Interviewer: What surface does this antibody Fv cover?

Designer: A largely helical face, with adjoining loops, of a bacterial TusA family sulfurtransferase. Every structure and outcome here is computed; nothing comes from binding measurements.

Interviewer: The target sequence is: MSELPDAHVEWDAGRLGCGEVLVMLRSRMRRLAGGQVLKVTVRDLGAPEEMPAWCRMTRRRLLRADHPDYWIEQRQEP

The starting Fv, numbered sequentially along each chain, is: VH: QVQLQESGAELVRPGASVKLSCKASGYTSTSYFSNWVKQRPGQGLEWIGNIDSDNDKTNYNQKFKDKATLTVDKSSNTAYIQLSSPTSEDSAVYYCTRTDGDGVYWGQGTTLTVSA VL: DIQLTQSPALMSASPGEKVTMTCSASSSVTFVYWYQQKPRSSPKPWIYLVNGLASGVPARFSGSGSGTSYSLTISSMEAEDAATYYCQQLSLTSSTFGGGTKLELK

Backbone model:
């Protein structure tokens, strides 16, 4: 059994650069209810630094970071 | 709804340290970034610095490093800026802001006047 | 260390015109915000994270950009849009505002 929660939504960002991914990420996360998890695949080499920073700045929990995959929990509060 | 209520206008003599406050209401998160922004009359916006409520770590614009001290009191949901050795150059409106996710909140501003 | 240059510093537009203003960074930035400020008022959050409209912002506003080049666009100018607009880059440890673009009604 996986030790990680299953993602509620998965998004493969393809070859998008991390900056463009972060722009789109706000909109995609807002579609989730609090506590739901997005798995996003971000292949840009900047992602290991930028994805944790984005999660902290937007107060969303980064459940797992295993480049190129990131599991982000939508915050419980609006 | 979230409100950031800043302390009232201040008139101080040069050199007399002053501490401005910013109390949040309608705000339930204890994990946020608190920022302060300066705007002189007819001028643009200057970021002074921030403080992370989780660990009290501060970051300052180099221009304000020896001028401003940022603190937070999480129990009263209040952020503070202390300005040391004020001069006429410190006369401005000071805004507090707070970020905690998708939201950015601004206070109404506090006018500080440093007399000549 | 990152400088934001807003262009133009001053512009005017007639009702119905498309308005575009720019914010250029001295090096690549990720988190860009926009604010609207009218005289005697505090700045209001306008656009979050490049392209997310703040609550109550009319749909005629949009934001775009990446890397070092960002823009704010009004698809059709209205009188109430006359204001000064500021861009801001924000990181965990620092932030910079642009010098502002003053938009006047022609």
């Amino acid at each position: 059994m996986s030790e990680l929660p299953d993602a509620h939504v998965e998004w493969d960002a393809g070859r998008l650069g991390c900056g463009e991914v972060l722009v789109m990420l706000r909109s995609r996360m807002r579609r989730l209810a609090g506590g739901q998890v997005l798995k996003v695949t971000v292949r840009d080499l900047g992602a290991p630094e930028e994805m944790p920073a984005w999660c902290r700045m937007t107060r969303r929990r980064l459940l797992r970071a295993d480049h190129p995959d990131y599991w982000i929990e939508q915050r419980q509060e609006p | 709804q979230v409100q950031l209520q800043e302390s009232g206008a201040e008139l101080v003599r040069p050199g007399a340290s002053v501490k401005l406050s910013c109390k949040a209401s309608g705000y339930t998160s204890t994990s946020y970034f608190s920022n302060w922004v300066k705007q002189r009359p007819g001028q643009g916006l200057e970021w002074i610095g921030n403080i992370d409520s989780d660990n009290d770590k501060t970051n300052y614009n180099q221009k304000f490093k020896d001028k401003a001290t940022l603190t937070v009191d999480k129990s009263s949901n209040t952020a503070y800026i202390q300005l040391s050795s004020p001069t006429s150059e410190d006369s401005a409106v000071y805004y507090c802001t707070r970020t905690d996710g998708d939201g950015v909140y601004w206070g109404q501003g506090t006018t500080l006047t440093v007399s000549a | 260390d990152i400088q934001l240059t807003q262009s133009p510093a001053l512009m005017s537009a007639s009702p119905g015109e498309k308005v575009t203003m720019t914010c250029s960074a001295s090096s690549s930035v990720t988190f860009v915000y926009w604010y609207q400020q009218k005289p005697r008022s505090s700045p209001k959050p306008w656009i979050y994270l490049v392209n997310g409209l703040a609550s109550g912002v009319p749909a005629r506003f949009s934001g775009s950009g990446s890397g070092t080049s960002y823009s704010l666009t009004i698809s059709s100018m209205e009188a109430e849009d006359a204001a000064t607009y500021y861009c801001q880059q924000l990181s965990l440890t620092s932030s910079t505002f642009g010098g502002g673009t003053k938009l006047e009604l022609k």

What does VH G101T with VL L53G/L92V do?

Designer: VH Gly101 grazes target Met57, Thr58 and Arg75, VL Leu92 rests on Met57, and VL Leu53 has no lasting contact. The substitutions are predicted to impair binding. No reliable pose emerges to explain why, and the start remains the running best.

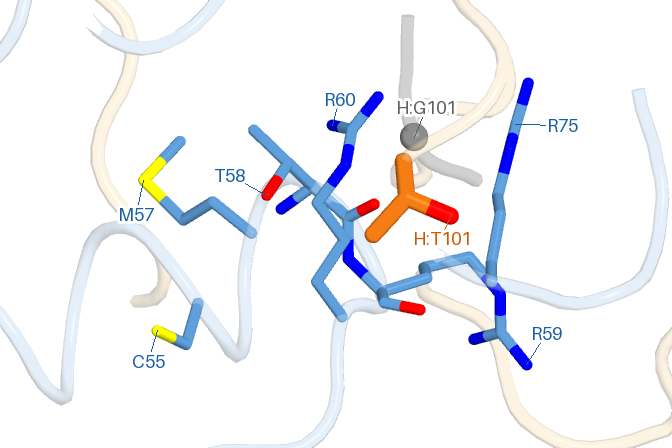
VH G101T laid onto the earlier pose near target Met57, Thr58 and Arg75, with the old residue gray, the new orange and the target blue. Here and below, any dashes link polar atoms that lie close in one sampled model; the description keeps to bonds found in a majority of the models.

Interviewer: And VH D52E with VL T30V/L49M?

Designer: VH Asp52 pairs with target Arg56, while VL Thr30 skims target Leu22 and Glu50, and VL Leu49 skims Val23 and Trp54. Predicted binding hardly changes, so nothing is kept. The salt bridge moves to Arg59, the valine meets Leu22 and the methionine Arg26, but VH Asp102 stops packing against Arg30. Gains and losses may cancel.

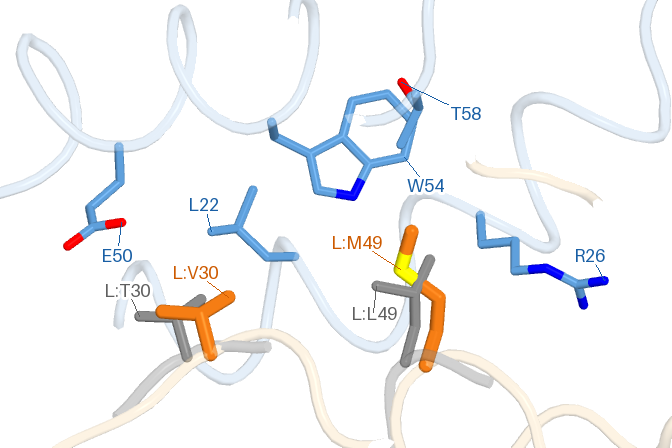
VL T30V/L49M with target Leu22 and Arg26.

Interviewer: What about VH T28I/N55I/G101S?

Designer: The old residues lightly touch target Glu77, Arg56 and the Met57 region, respectively. This round is expected to hurt, and without a dependable pose the cause stays open.

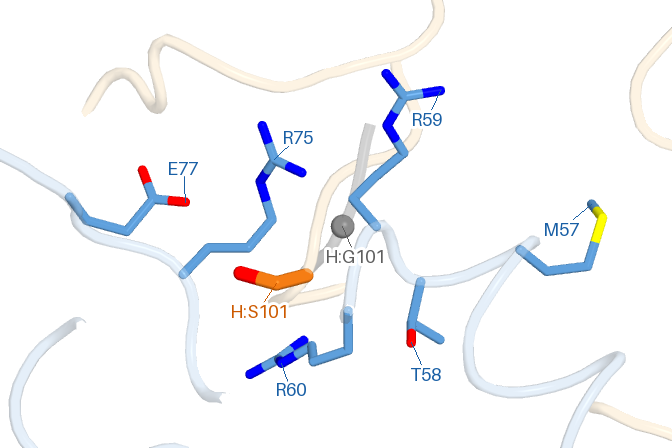
VH G101S with target Met57, Thr58 and Arg75.

Interviewer: VH D102S with VL L90F/L92E?

Designer: VH Asp102 forms salt bridges with target Arg26, Arg30 and Arg60, and both leucines lie against Met57. The predicted effect is negative. The pose is uncertain, but removing charge beside arginines, or adding it beside methionine, could be costly.

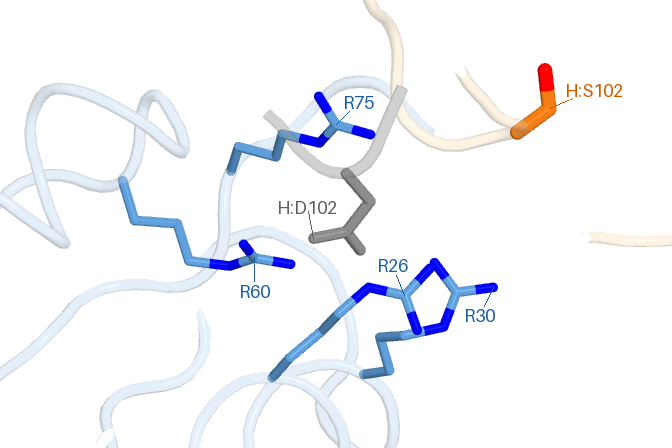
VH D102S on the earlier pose, with target Arg26, Arg30 and Arg60.

Interviewer: How does VH S31N/N55G with VL L49H fare?

Designer: VH Ser31 hydrogen-bonds to target Arg59; the others make only glancing contact. The combination is predicted to weaken binding. Disturbing that hydrogen bond is one possibility, though no trustworthy structure shows it.

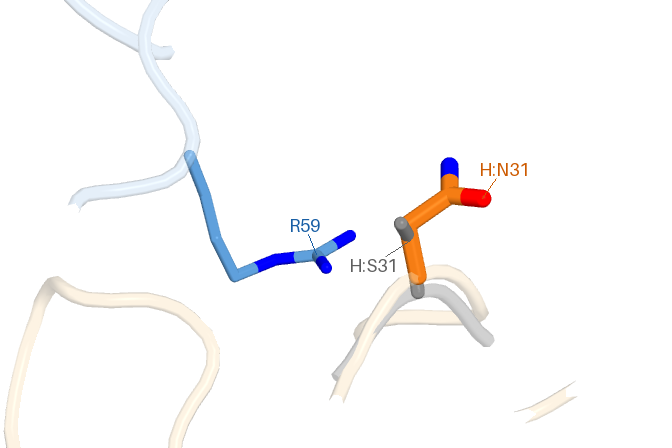
VH S31N on the earlier pose, beside target Arg59.

Interviewer: And VH S29V with VL F31R/L92I?

Designer: VL Phe31 covers target Ala53, Trp54 and Met57, VL Leu92 shares Met57, and VH Ser29 brushes Glu77. These substitutions are predicted to be damaging. The geometry is unresolved, but arginine probably suits that nonpolar patch poorly.

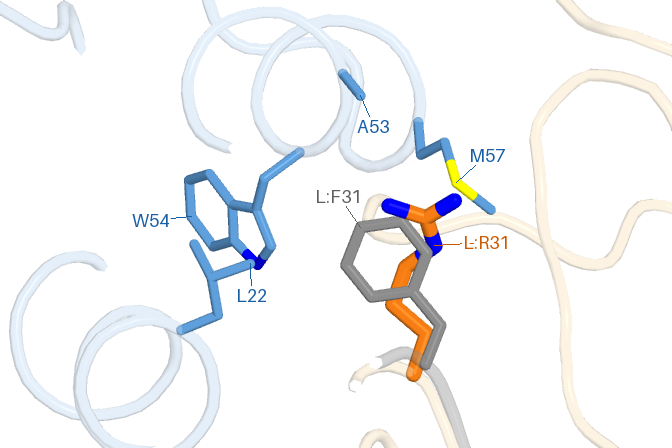
VL F31R on the earlier pose, with target Ala53, Trp54 and Met57.

Interviewer: What happens with VH F33D/G101F and VL N51D?

Designer: VH Phe33 and Gly101 sit loosely by target Met57, and VL Asn51 contacts Val23. The set is predicted to be tolerated without gain, so the start stays. VH Asp33 pairs with target Arg56 and Arg59, and VH Phe101 lies against Arg26, Met29, Arg30, Thr58 and Arg60. However, VL Asp51 scarcely engages and VH Asp102 loses its bridges to Arg26 and Arg60, perhaps offsetting those additions.

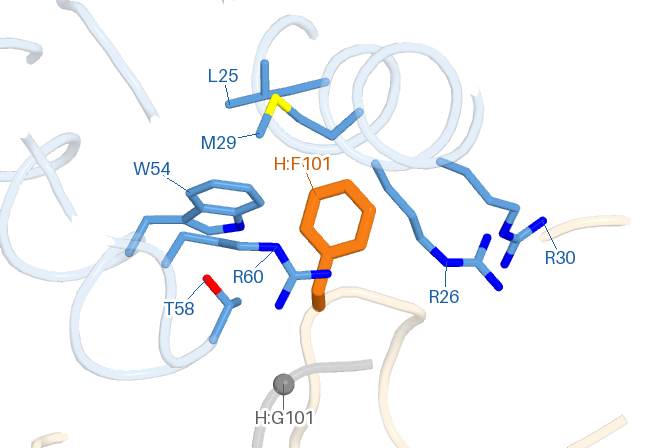
VH G101F with target Arg26, Met29, Arg30 and Arg60.

Interviewer: What about VH T99L/G101Y/G103Y?

Designer: Of these, only Gly101 reaches the target, faintly, at Met57, Thr58 and Arg75. This round is predicted to improve binding greatly and becomes the running best. VH Tyr101 packs along target Arg60, Gln74, Arg75, Glu77 and Pro78, hydrogen-bonding to Gln74 and, backbone to backbone, to Thr58. VH Tyr103 hydrogen-bonds to target Arg30 and Glu77, and VH Leu99 meets Met57. Tyrosine's broad ring and polar tip plausibly suit these charged loops, although no substitution can be credited alone.

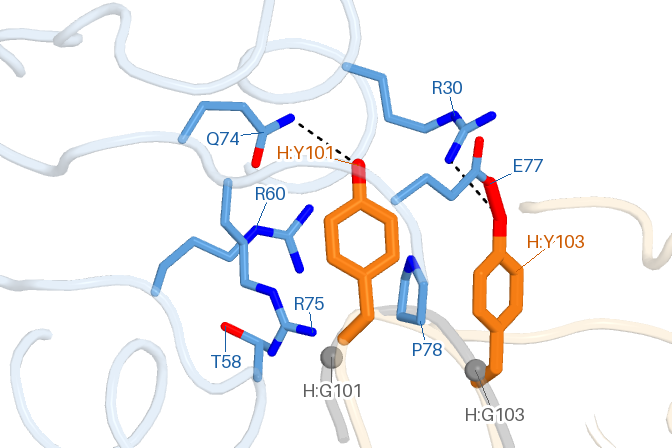
VH G101Y/G103Y with target Arg30, Thr58, Gln74 and Glu77.

Interviewer: From there, VH N55I/Y101L with VL T30S?

Designer: VH Tyr101 holds those loops, VH Asn55 grazes target Arg56, and VL Thr30 now rests on Leu22. The predicted effect is strongly negative. No convincing pose results, but leucine lacks the ring and hydroxyl that probably anchor this region.

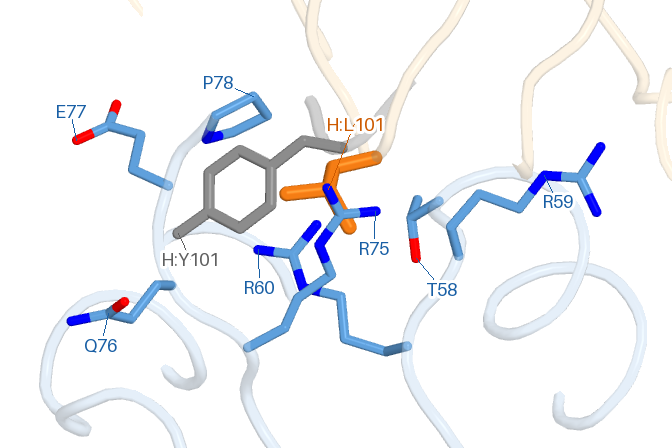
VH Y101L on the earlier pose, with target Arg60, Arg75 and Pro78.

Interviewer: VH S31N/Y32L with VL Y48F?

Designer: VH Ser31 and the VH Tyr32 backbone hydrogen-bond to target Arg59, while framework VL Tyr48 leans on Arg26. This is expected to hurt badly. The bonding around Arg59 may be disrupted, though the pose is too uncertain to tell.

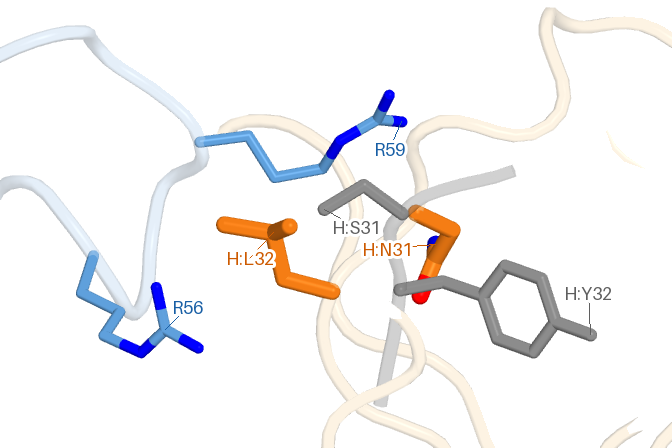
VH S31N/Y32L with target Arg56 and Arg59.

Interviewer: And VH D102S/Y103K with VL Y48T?

Designer: VH Asp102 bridges target Arg30 and Arg60, VH Tyr103 bonds to Arg30 and Glu77, and VL Tyr48 contacts Arg26. The round is predicted to weaken binding sharply. Lacking a reliable structure, I suspect that losing an acid and adding lysine is unfavorable among arginines.

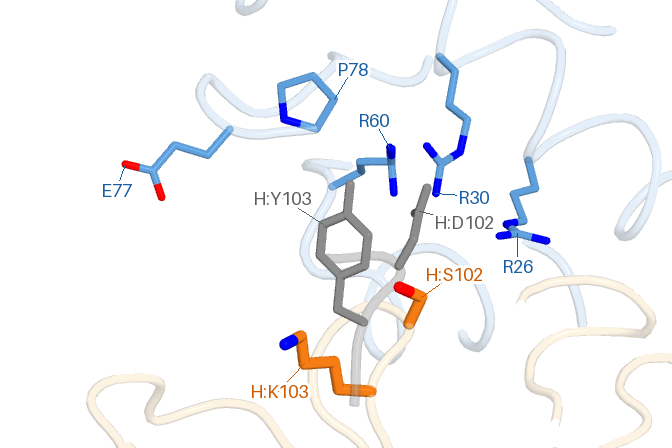
VH D102S/Y103K with target Arg30, Arg60 and Glu77.

Interviewer: How about VH S31T/Y101W with VL Y48H?

Designer: The old residues engage target Arg59, the loops around Gln74, and Arg26, respectively. The change is predicted to impair binding. Tryptophan preserves tyrosine's contacts and adds others, but threonine loses the Arg59 hydrogen bond and histidine hardly reaches Arg26. The cost may therefore lie outside VH position 101.

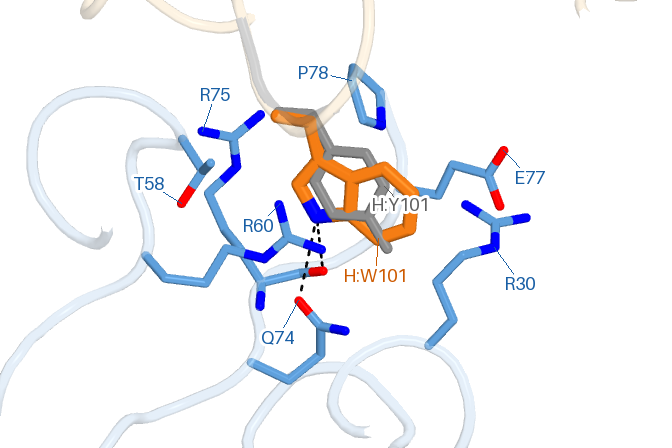
VH Y101W with target Arg30, Gln74 and Arg75.

Interviewer: What does VH F33D with VL L49I/N51D do?

Designer: VH Phe33 now lies against target Arg56, Met57 and Arg59. VL Leu49 contacts Arg26, which VL Asn51 only brushes. The substitutions are predicted to strengthen binding, and all join the running best. VH Asp33 forms salt bridges with target Arg56 and Arg59, although VH Asp54 loses Arg56. VL Asp51 pairs with Arg26, and VL Ile49 retains the packing there. Charge matching is the likely benefit. Both aspartates appeared alongside VH G101F without net gain, so context seems to matter.

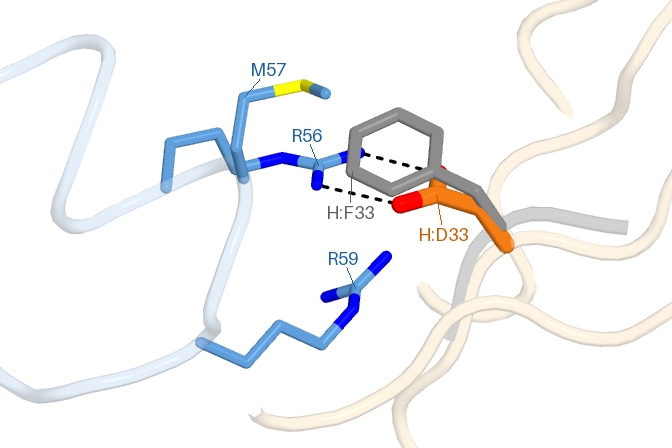
VH F33D with target Arg56, Met57 and Arg59.

Interviewer: From there, VH D102E with VL F31D/D51L?

Designer: VH Asp102 pairs with target Arg30 and Arg60, VL Asp51 with Arg26, and VL Phe31 covers Trp54, Met57 and Thr58. This is predicted to be very damaging. No firm pose emerges, but the VL substitutions plausibly put charge on a nonpolar patch while removing it beside an arginine.

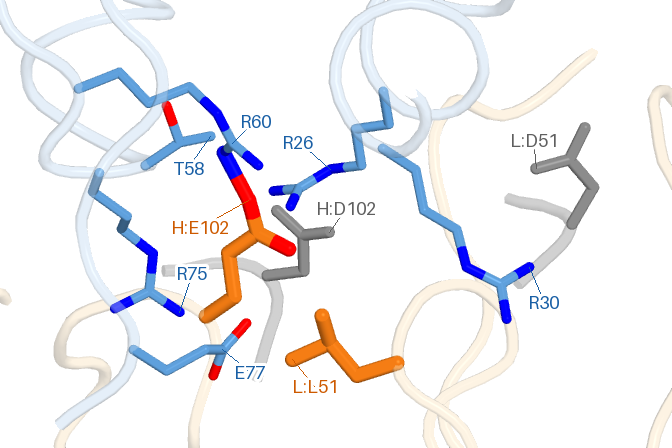
VH D102E and VL D51L with target Arg26, Arg30 and Arg60.

Interviewer: And VH Y27L/S31W/Y101V?

Designer: VH Tyr27 touches target Pro78, VH Ser31 bonds to Arg59, and VH Tyr101 to Arg30, Thr58, Arg60 and Gln74. The round is expected to hurt severely. The new contacts are uncertain; valine probably cannot span tyrosine's site, and tryptophan may crowd Arg59.

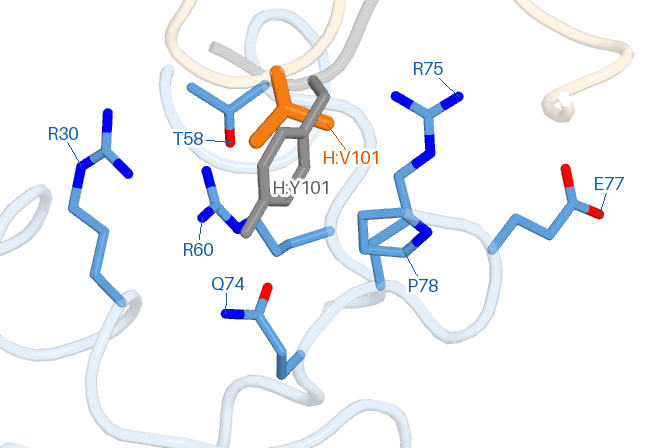
VH Y101V with target Arg30, Arg60 and Gln74.

Interviewer: VH D54W/L99Y with VL S91G?

Designer: VH Asp54 pairs with target Arg59, while the others skim Met57. The predicted effect is heavily negative. Tryptophan finds no stable partner, the tyrosine and glycine make marginal contact, and VH Asp33 loses its bridges to Arg56 and Arg59. Disruption of this acidic cluster is the likely cause.

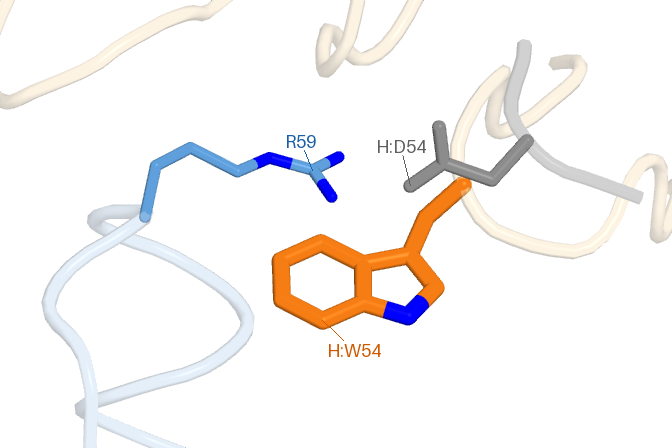
VH D54W beside target Arg59.

Interviewer: What about VH Y101Q/Y103S with VL L92I?

Designer: Both tyrosines bond to target Arg30 and cover Glu77 and Pro78; VL Leu92 contacts Ala53, Arg56 and Met57. This is predicted to impair binding greatly. Isoleucine keeps its partners, but glutamine holds only Arg60 and Arg75, and serine disengages, which points toward the missing rings.

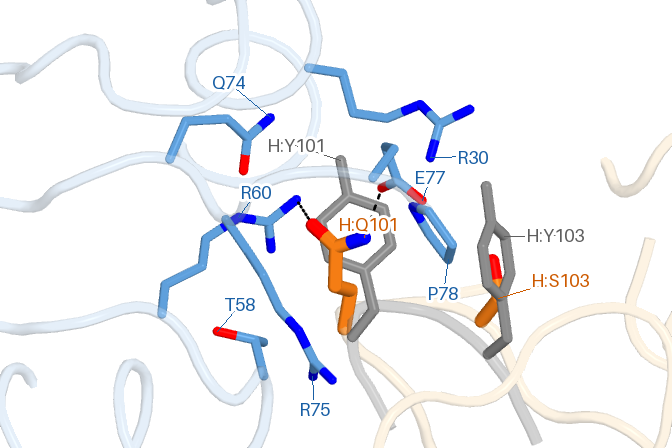
VH Y101Q/Y103S with target Arg60, Arg75, Glu77 and Pro78.

Interviewer: And VH S29N/D54L/D100T?

Designer: VH Asp54 pairs with target Arg59, and VH Asp100 with Arg75, which VH Ser29 grazes. The substitutions are predicted to weaken binding markedly. Those salt bridges vanish, and VH Tyr101 loses its hydrogen bonds to target Thr58 and Arg60, suggesting that the acids also help seat it.

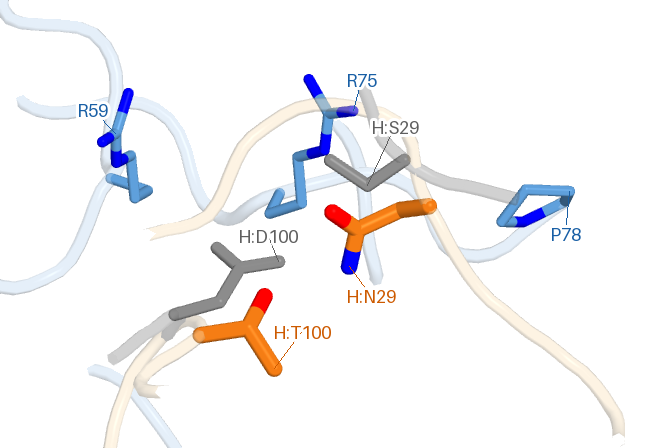
VH S29N/D100T with target Arg59, Arg75 and Pro78.

Interviewer: Which design comes out best overall?

Designer: The one carrying VH F33D/T99L/G101Y/G103Y and VL L49I/N51D. It has a confidently modelled interface and is predicted to bind far better than the start.

Its sequence is: VH: QVQLQESGAELVRPGASVKLSCKASGYTSTSYDSNWVKQRPGQGLEWIGNIDSDNDKTNYNQKFKDKATLTVDKSSNTAYIQLSSPTSEDSAVYYCTRLDYDYVYWGQGTTLTVSA VL: DIQLTQSPALMSASPGEKVTMTCSASSSVTFVYWYQQKPRSSPKPWIYIVDGLASGVPARFSGSGSGTSYSLTISSMEAEDAATYYCQQLSLTSSTFGGGTKLELK

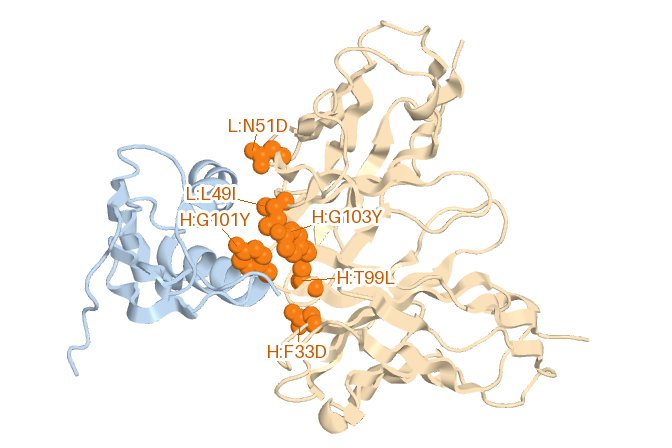
The final complex, with the target pale blue, the binder pale orange and side chains that differ from the start as orange spheres.

Interviewer: So what does this target want from a binder?

Designer: The predictions favor aspartates facing its arginines: VH 33, 52 and 54 around Arg56 and Arg59, VH 100 at Arg75, VH 102 at Arg30 and Arg60, and VL 51 at Arg26. They also favor tyrosines at VH 101 and 103 against the target's C-terminal stretch, a small hydrogen-bonding serine at VH 31, and nonpolar VL Phe31 and Leu92 over target Met57.

They argue against stripping those acids, shrinking the tyrosines, enlarging VH Ser31 or putting charge at VL 31 or 92. Because the substitutions came in groups, each positional preference remains an inference.